The binder covered a mostly helical surface on a RinA family phage transcriptional regulator from Turicibacter sanguinis, where aromatic and aliphatic side chains lay among acidic ones and a short loop formed one edge. A 92-residue minibinder, it met this surface mainly through its second helix. All structures and binding outcomes described here were predicted by computation, and none was measured.

Target sequence: MTAKEIVDQYNFSKERIESLERKKQRILDEPPIKVTDYSEFGYGNGVGIEDKYCDRVKEINDIDEEIRWLKQYVERVEKVFCWISKTHAEELDIVLYKYTHNKTNKEVAIDFNYGERTINRKLKVACNKLIKLLN

Starting binder sequence: GKLDEIEKLLQKGIEILKKADKTDDHLEKIVYRAELRPVVAKIRKIIGGGFDKELEEVLDKMKALFDENELNVKKVMKVVRQAIKVVRELRN

This is the structural model for those sequences.
């Protein structure tokens, strides 16, 4: 897994968690099956009502499970970011900036006011540490 | 001029720091630190060498704060506001 893939998957996972949390909240904001649904039909449809309630619970549980798995990955990556930050904070920030904004090494060099050779060296240091610690 | 452009960049830094202050997650603040570094780098490019010693010292302090393991948003914001004050004094 490359450094770019690590950062892309990290950013995707954070966005996916937020999306899933919004989806879960929309489901929770809709009331569950009302008592009036039972009285209106009175028979037969009780099986359908139970299936709808079970489907809702299953959907929420599936969302929670996916959020749990995504959070495990995000937390692992963030621990590695914290570890690298202790000694190579700038180099990590350069990697994060580069891949979050999809920039070339030359563009990053301009934005950080460094020579391209300096950016290449700093990127190599941080990328190698990310790959080693997460693979 | 130069001073107006520098103040604009410092205000952009304040906006990024306000976003960072909204989260309690210190690890998420690393993403905002990565966004702040190019802002400071651009200011240094504009001032070059020998522009103003007090402003250069304030920018050095910002960089030192960025190199800490956790971004202390309130300390950085105080330093950015000090830099704005220096820029405004230089204009007068």
């Amino acid at each position: 897994m490359t450094a770019k893939e690590i950062v892309d998957q990290y950013n995707f996972s954070k966005e996916r968690i937020e999306s899933l949390e919004r989806k879960k909240q929309r489901i929770l904001d809709e009331p569950p099956i009302k008592v009036t649904d039972y009285s209106e039909f009175g028979y037969g449809n009780g099986v359908g009502i139970e299936d709808k309630y079970c489907d809702r619970v299953k959907e929420i549980n599936d969302i929670d499970e996916e959020i749990r798995w995504l959070k495990q990955y995000v937390e692992r990556v963030e621990k590695v970011f914290c570890w690298i930050s202790k000694t190579h904070a700038e180099e990590l920030d350069i990697v994060l900036y580069k891949y979050t904004h999809n920039k070339t090494n030359k563009e990053v060099a301009i934005d950080f006011n460094y020579g391209e050779r300096t950016i290449n060296r700093k990127l190599k240091v941080a990328c190698n540490k990310l790959i080693k610690l997460l693979n | 001029g130069k001073l107006d452009e520098i103040e604009k960049l410092l205000q952009k830094g304040i906006e990024i720091l306000k976003k960072a202050d909204k989260t309690d997650d210190h690890l998420e603040k690393i993403v905002y630190r990565a966004e702040l570094r190019p802002v400071v780098a651009k200011i240094r490019k504009i001032i070059g060498g020998g522009f103003d010693k007090e402003l250069e010292e304030v920018l050095d302090k910002m960089k030192a704060l960025f190199d800490e393991n956790e971004l202390n948003v309130k300390k950085v914001m105080k330093v950015v506001r000090q830099a704005i004050k220096v820029v405004r004094e230089l204009r007068n």

In the starting design, the binder's R33 and R37 formed salt bridges with target D93. On one side of them, L27 lay against target E78 and C82, and on the other, P38 and A41 met target F112. Each mutant was made from, and compared with, the best design at that point, the incumbent.

The first mutant combined two swaps in helix 2, I30K and A41L. I30 had rested against target F81, and A41 against target F112. Predicted affinity fell sharply, and the binder could not be placed reliably. A charge beside an aromatic ring or crowding by the larger leucine could each have been responsible.

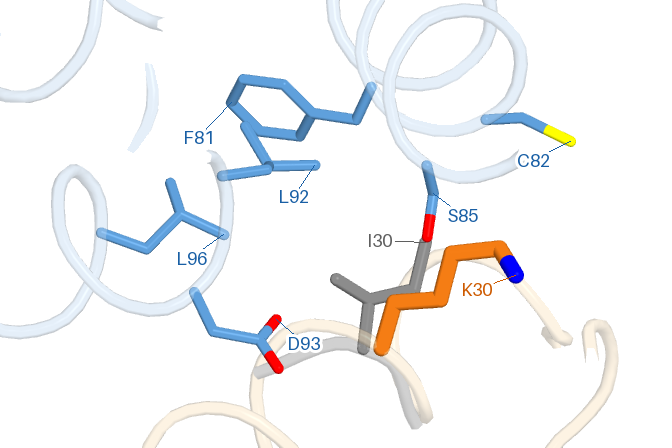
I30K is shown with the old side chain in gray, the new one in orange, and target residues including F81, D93 and L96 in blue. Throughout, dashed lines are the polar contacts of just the one model drawn; the description keeps to bonds found in a majority of the models.

H26W and N69G came next. H26, early in helix 2, had no lasting contact with the target, while the loop residue N69 leaned on target K86. Predicted affinity increased, and this mutant became the incumbent. W26 lay across target F81, C82 and S85, and the backbone of G69 hydrogen-bonded to S85. The binder's L27 shifted to target Y10 and F81, and its D25 replaced E28 as the salt-bridge partner of target K14. Either the added nonpolar contact or a more flexible loop may have helped.

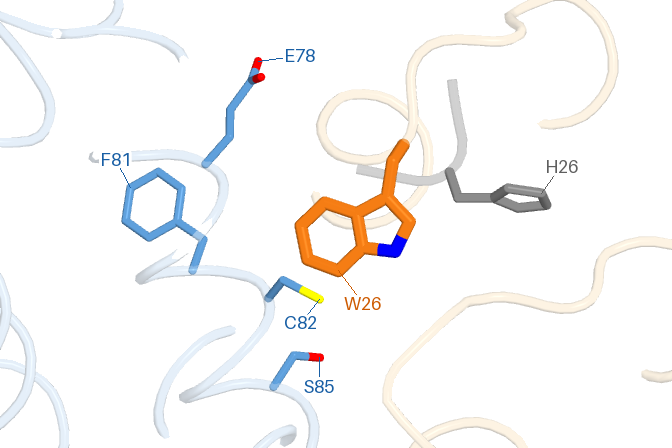
H26W is shown beside target E78, F81, C82 and S85.

A34E and R37E in helix 2 were combined with D67E in helix 3. A34 had sat against target D93, R37 had bridged to D93 while touching E90 and F112, and D67 had grazed the target from around S85 to E90. The result was a large predicted loss, with no dependable binding position. The glutamates at 34 and 37 were probably repelled by the acidic patch that the arginine had complemented.

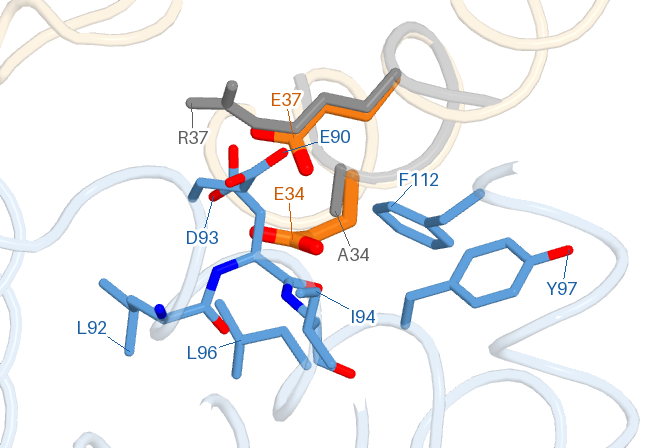
R37E and A34E are laid onto the earlier design's pose, near target E90, D93 and F112.

Another mutant carried V31A, R33E and R37E. V31 had only brushed target T100, whereas both arginines had paired with target D93, and R33 had also hydrogen-bonded to target S85. The predicted effect was strongly negative, and no convincing complex emerged. Reversing both charges likely turned attraction to D93 into repulsion, though the part played by V31A could not be separated.

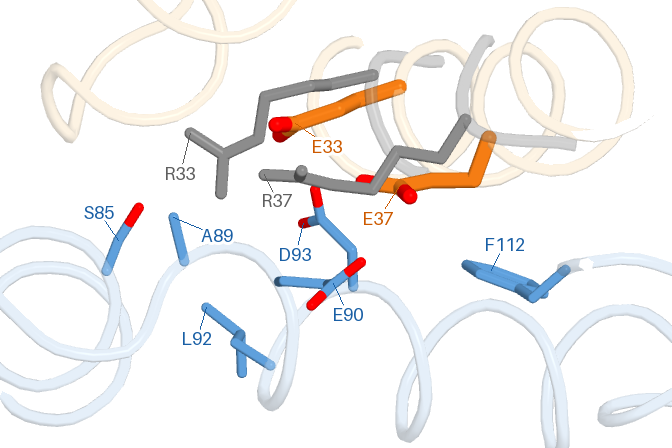
R37E and R33E are laid onto the earlier design's pose, near target S85, E90 and D93.

D25S, P38D and F66H were tried together. The loop residue D25 had bridged to target K14 while lying near target E78, P38 had nestled against target Y97, D111 and F112, and F66 in helix 3 had skimmed target A89. Predicted affinity decreased steeply, leaving the binder's placement uncertain. One plausible cause was the aspartate at 38, a charge pressed toward aromatic rings and another carboxylate.

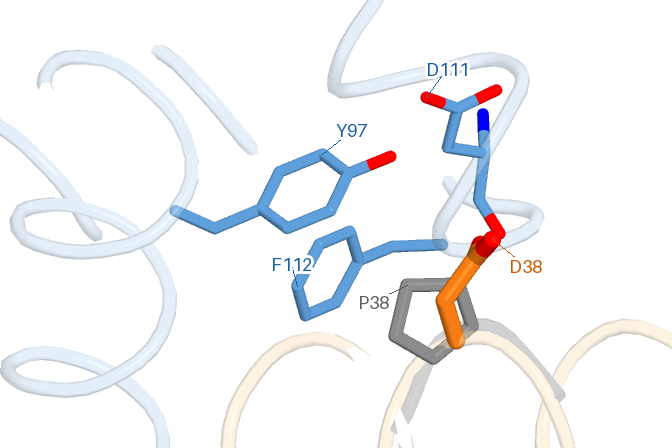
P38D is laid onto the earlier design's pose, beside target Y97, D111 and F112.

The swaps D25Y, R37K and F66W altered the binder's salt-bridge partners for target K14 and D93, along with its light contact on target A89. The combination was predicted to be highly deleterious and gave no trustworthy arrangement of the chains. Lysine kept the charge at 37 but lacked arginine's flat guanidinium group, which may have mattered, as may the bulky new aromatics.

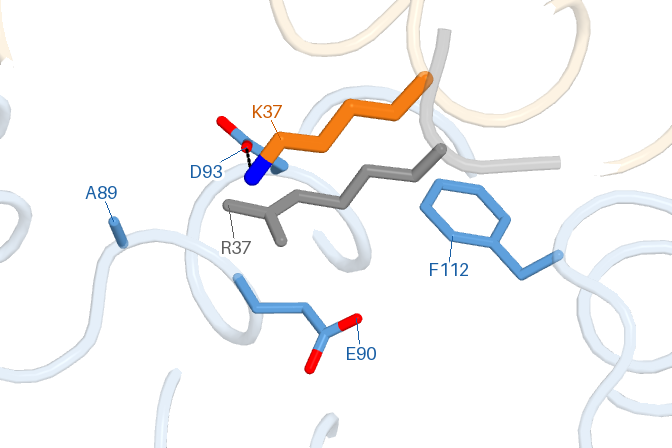
R37K is shown with target A89, E90, D93 and F112.

R37N was then paired with D67W. R37 had reached target E90, D93 and F112, while D67 had made only glancing contact around target K86. Predicted affinity fell far below the incumbent's, and the new contacts could not be established. A short, neutral asparagine could not form the salt bridge, a likely explanation, although the tryptophan may also have interfered.

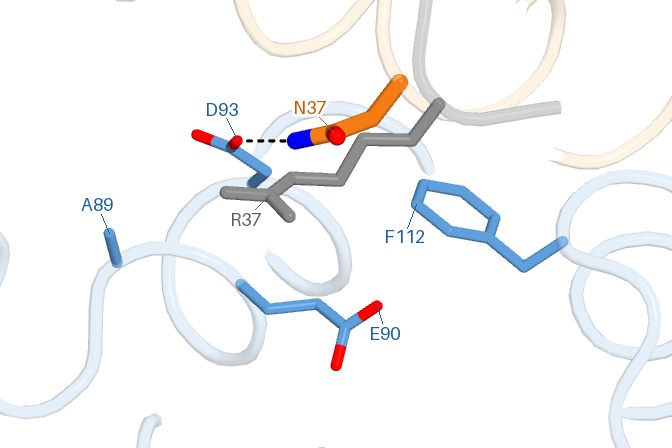
R37N is shown with target A89, E90, D93 and F112.

W26R and R33L replaced the tryptophan covering target F81, C82 and S85 and the arginine linking target S85 and D93. A large predicted loss followed. R26 retained only target C82 and L33 made no persistent contact, although the binder's E35 picked up target Y97. Losing R33's salt bridge and hydrogen bond seemed the likelier cause, but the charge at 26 could have added to it.

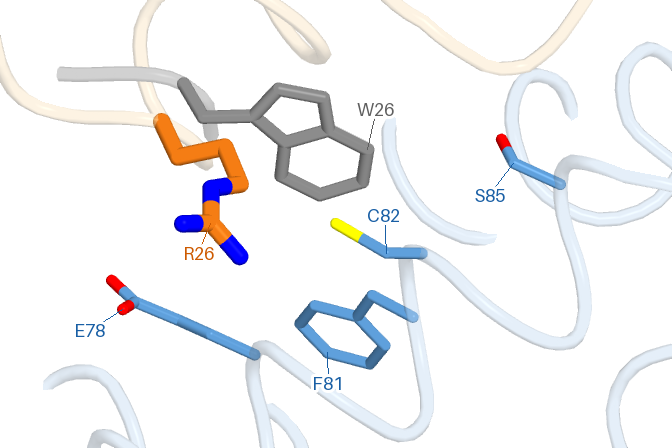
W26R is shown beside target E78, F81, C82 and S85.

The next mutant held D25N, V31M and K45T. D25 had paired with target K14, V31 had lightly met target T100, and K45, late in helix 2, had lain against N113 in the target's loop. The set was predicted to be about neutral. N25 gave up the salt bridge, but the binder's E28 took it over, while M31 reached target L96 and T45 hydrogen-bonded to N113. These exchanges may have balanced one another, and none was kept.

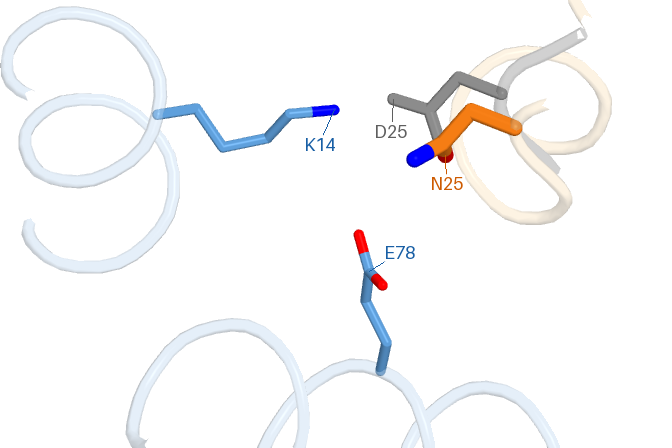
D25N is shown near target K14 and E78.

W26E and K45E put glutamates where the binder had touched target F81, C82 and S85 at one end of helix 2 and target N113 at the other. Predicted affinity was essentially unchanged, so the incumbent stayed. E26 kept contact with C82, E45 hardly reached N113, and the binder's L27 and R33 gained contacts with target E78 and A89, respectively. This suggested that neither the tryptophan nor the lysine was essential.

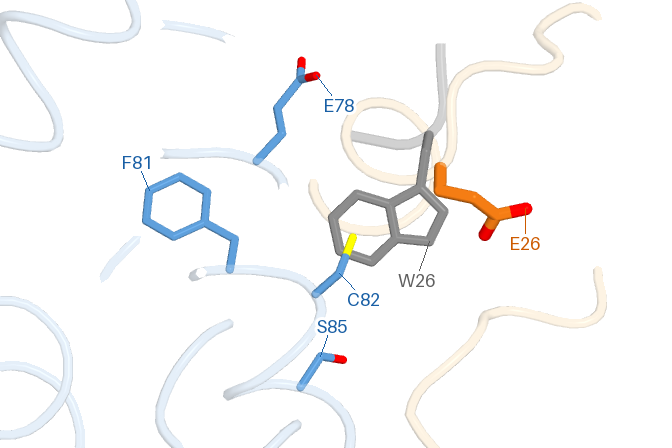
W26E is shown beside target E78, F81, C82 and S85.

I30V, P38I and D67S followed. In the incumbent, I30 had only grazed target S85, L92, D93 and L96, P38 had sat on target Y97, D111 and F112, and D67 had lain at the fringe of the interface. Predicted affinity rose, and all three swaps were carried forward. V30 settled against D93 and L96, I38 kept proline's partners, and S67 remained peripheral. The binder's L27, V31 and A34 gained target L96, T100 and Y97, respectively, while L27 left target F81 and W26 left S85. Replacing a mid-helix proline may have seated the helix better, though no mutant isolated that swap.

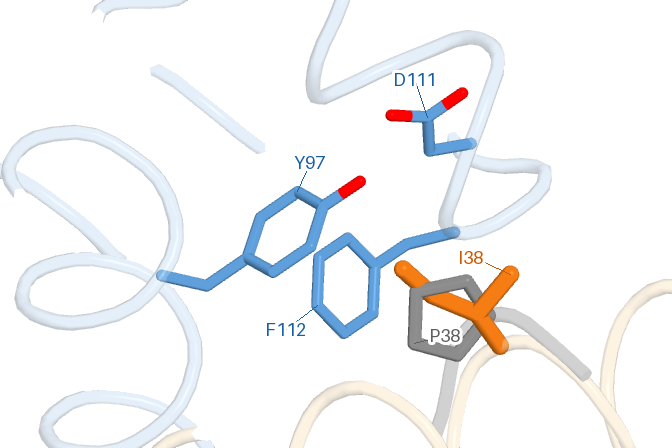
P38I is shown against target Y97, D111 and F112.

V30K and E35L changed the valine resting on target D93 and L96 and the helix 2 glutamate that touched target Y97 and hydrogen-bonded to target H101. The predicted effect was heavily negative. K30 hydrogen-bonded to target S85 and still met L96, while L35 kept Y97 but lost the bond to H101. That loss, or the cost of partly burying a lysine, could have accounted for the drop.

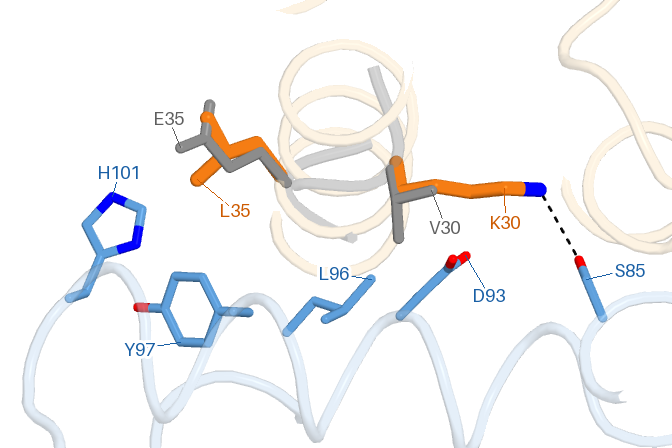
V30K and E35L are shown with target S85, D93, L96, Y97 and H101.

D25N, V31E and A41R were made at positions that had contacted target K14, T100 and F112, respectively. Predicted affinity decreased greatly. R41 hydrogen-bonded to the backbone of target F112 and N113 and reached Y114, and E31 stayed on T100. However, N25 lost the salt bridge, and the binder's E35 lost target Y97 and H101. The longer, charged side chains may have disturbed the fit of the helix by more than the new bonds could repay.

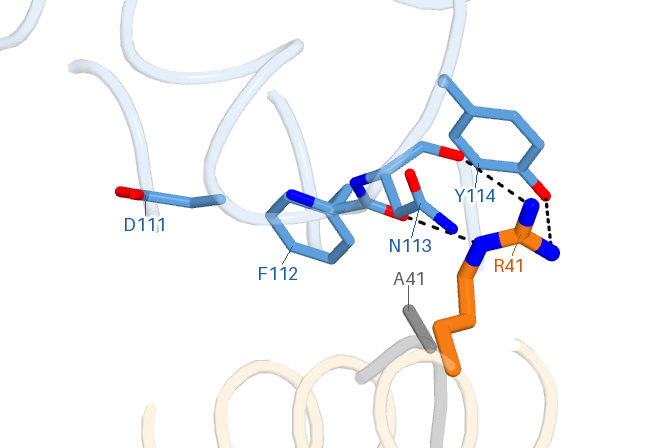
A41R is shown beside target D111, F112, N113 and Y114.

R37K was next combined with F66A. R37 had engaged target E90, D93 and F112, and F66 had made slight contact with target A89. The pair was predicted to be strongly deleterious. K37 preserved the salt bridge but not arginine's close packing, and A66 only brushed D93. The binder's R33 also lost its hydrogen bond to target S85, and K45 left target N113. Charge alone therefore seemed insufficient at 37, although removing the phenylalanine might also have loosened the binder's fold.

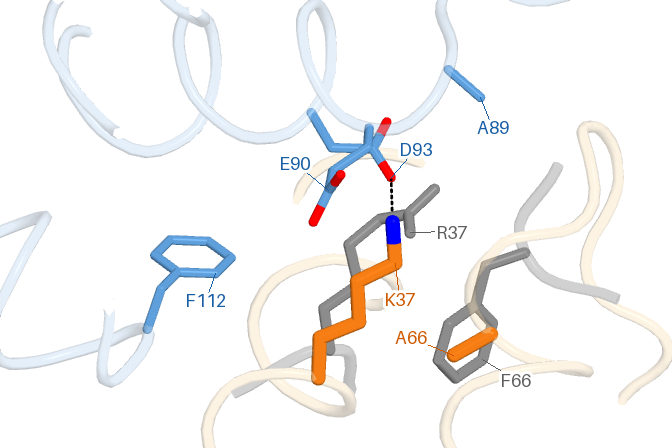
R37K and F66A are shown with target A89, E90, D93 and F112.

W26V and V30I replaced a tryptophan then lying on target E78, F81 and C82 and a valine touching target D93 and L96. This brought a predicted gain, and the mutant took over as incumbent. V26 held E78 and F81, while I30 kept valine's partners and extended to F81. A smaller residue at 26 and a longer one a turn away may have shared that ring more comfortably.

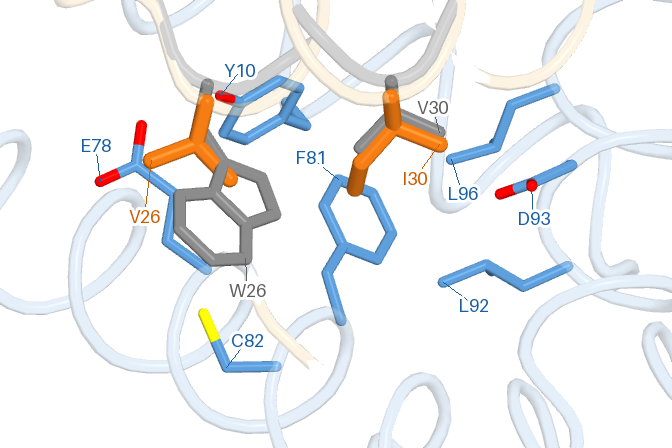
W26V and V30I are shown with target residues including E78, F81, D93 and L96.

A34R and E35Q altered neighbors in mid-helix. A34 had fitted against target D93 and Y97, and E35 had met Y97 and hydrogen-bonded to target H101. Predicted affinity fell. R34 kept alanine's partners without forming a salt bridge, Q35 made no stable contact, and the binder's V26 and L27 shifted partners. The missing bond to H101 or the extra bulk at 34 may have been the cause.

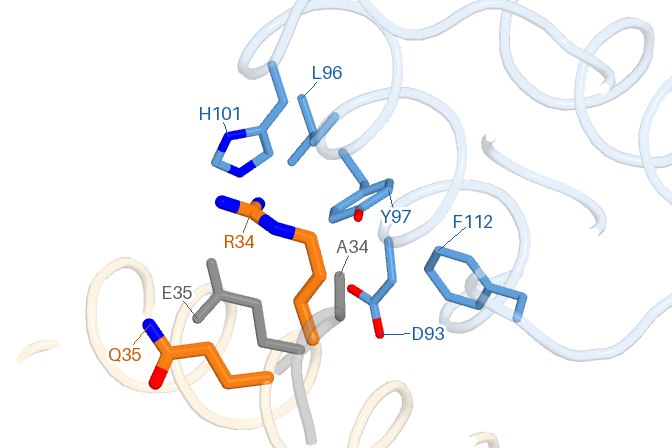
A34R and E35Q are shown with target residues including D93, Y97 and H101.

D25N was also tried with I30Y. D25 had bridged to target K14, and I30 had rested on target F81, D93 and L96. The predicted effect was roughly neutral, and neither swap was kept. Y30 spread over target F81, S85, L92 and L96, while N25 only skimmed target Y10 and K14, and the binder's V26 lost F81. The site apparently had room for an aromatic ring, though opposing effects could have cancelled.

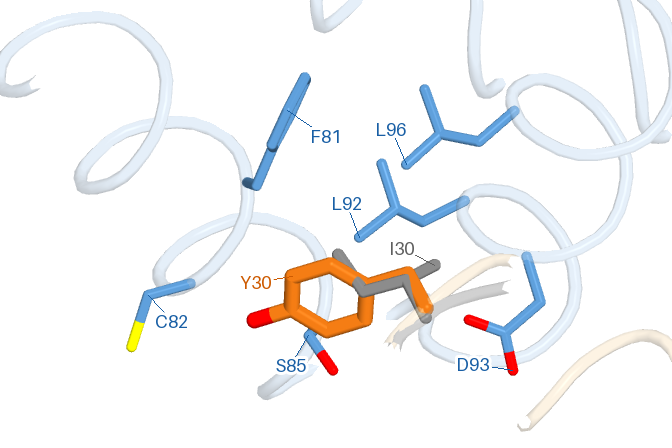
I30Y is shown among target residues including F81, S85, L92 and L96.

The best design overall was the one produced by W26V and V30I. It differed from the start by H26V, P38I, D67S and N69G, with position 30 back at isoleucine. Its predicted affinity was far higher than the starting design's, and its interface was modelled with confidence.

Final binder sequence: GKLDEIEKLLQKGIEILKKADKTDDVLEKIVYRAELRIVVAKIRKIIGGGFDKELEEVLDKMKALFSEGELNVKKVMKVVRQAIKVVRELRN

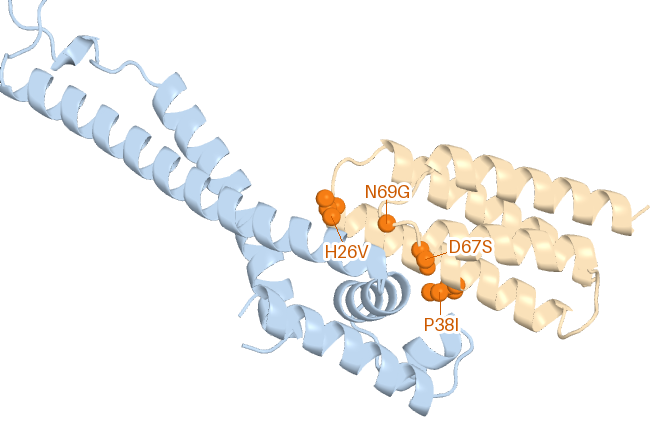
The whole final complex is shown with the target in pale blue, the binder in pale orange, and side chains that differ from the start as orange spheres.

Taken together, the predictions favored a helix with arginines at 33 and 37, both paired with target D93, with R33 also bonded to target S85 and R37 lying against target E90 and F112. Every mutant that replaced either showed a large predicted loss, although each carried other swaps. Around them, the favored side chains were aliphatic: V26, L27, I30 and V31 over target Y10, F81, L96 and T100, and I38 against target Y97 and F112. The predictions also favored keeping alanine at 34 and 41 and glutamate at 35 for target H101, while binder positions 25, 26 and 45 accepted some variety. They weighed against combinations that placed acids at 33, 34, 37 or 38, lysine at 30 or 37, or long side chains at 34 or 41.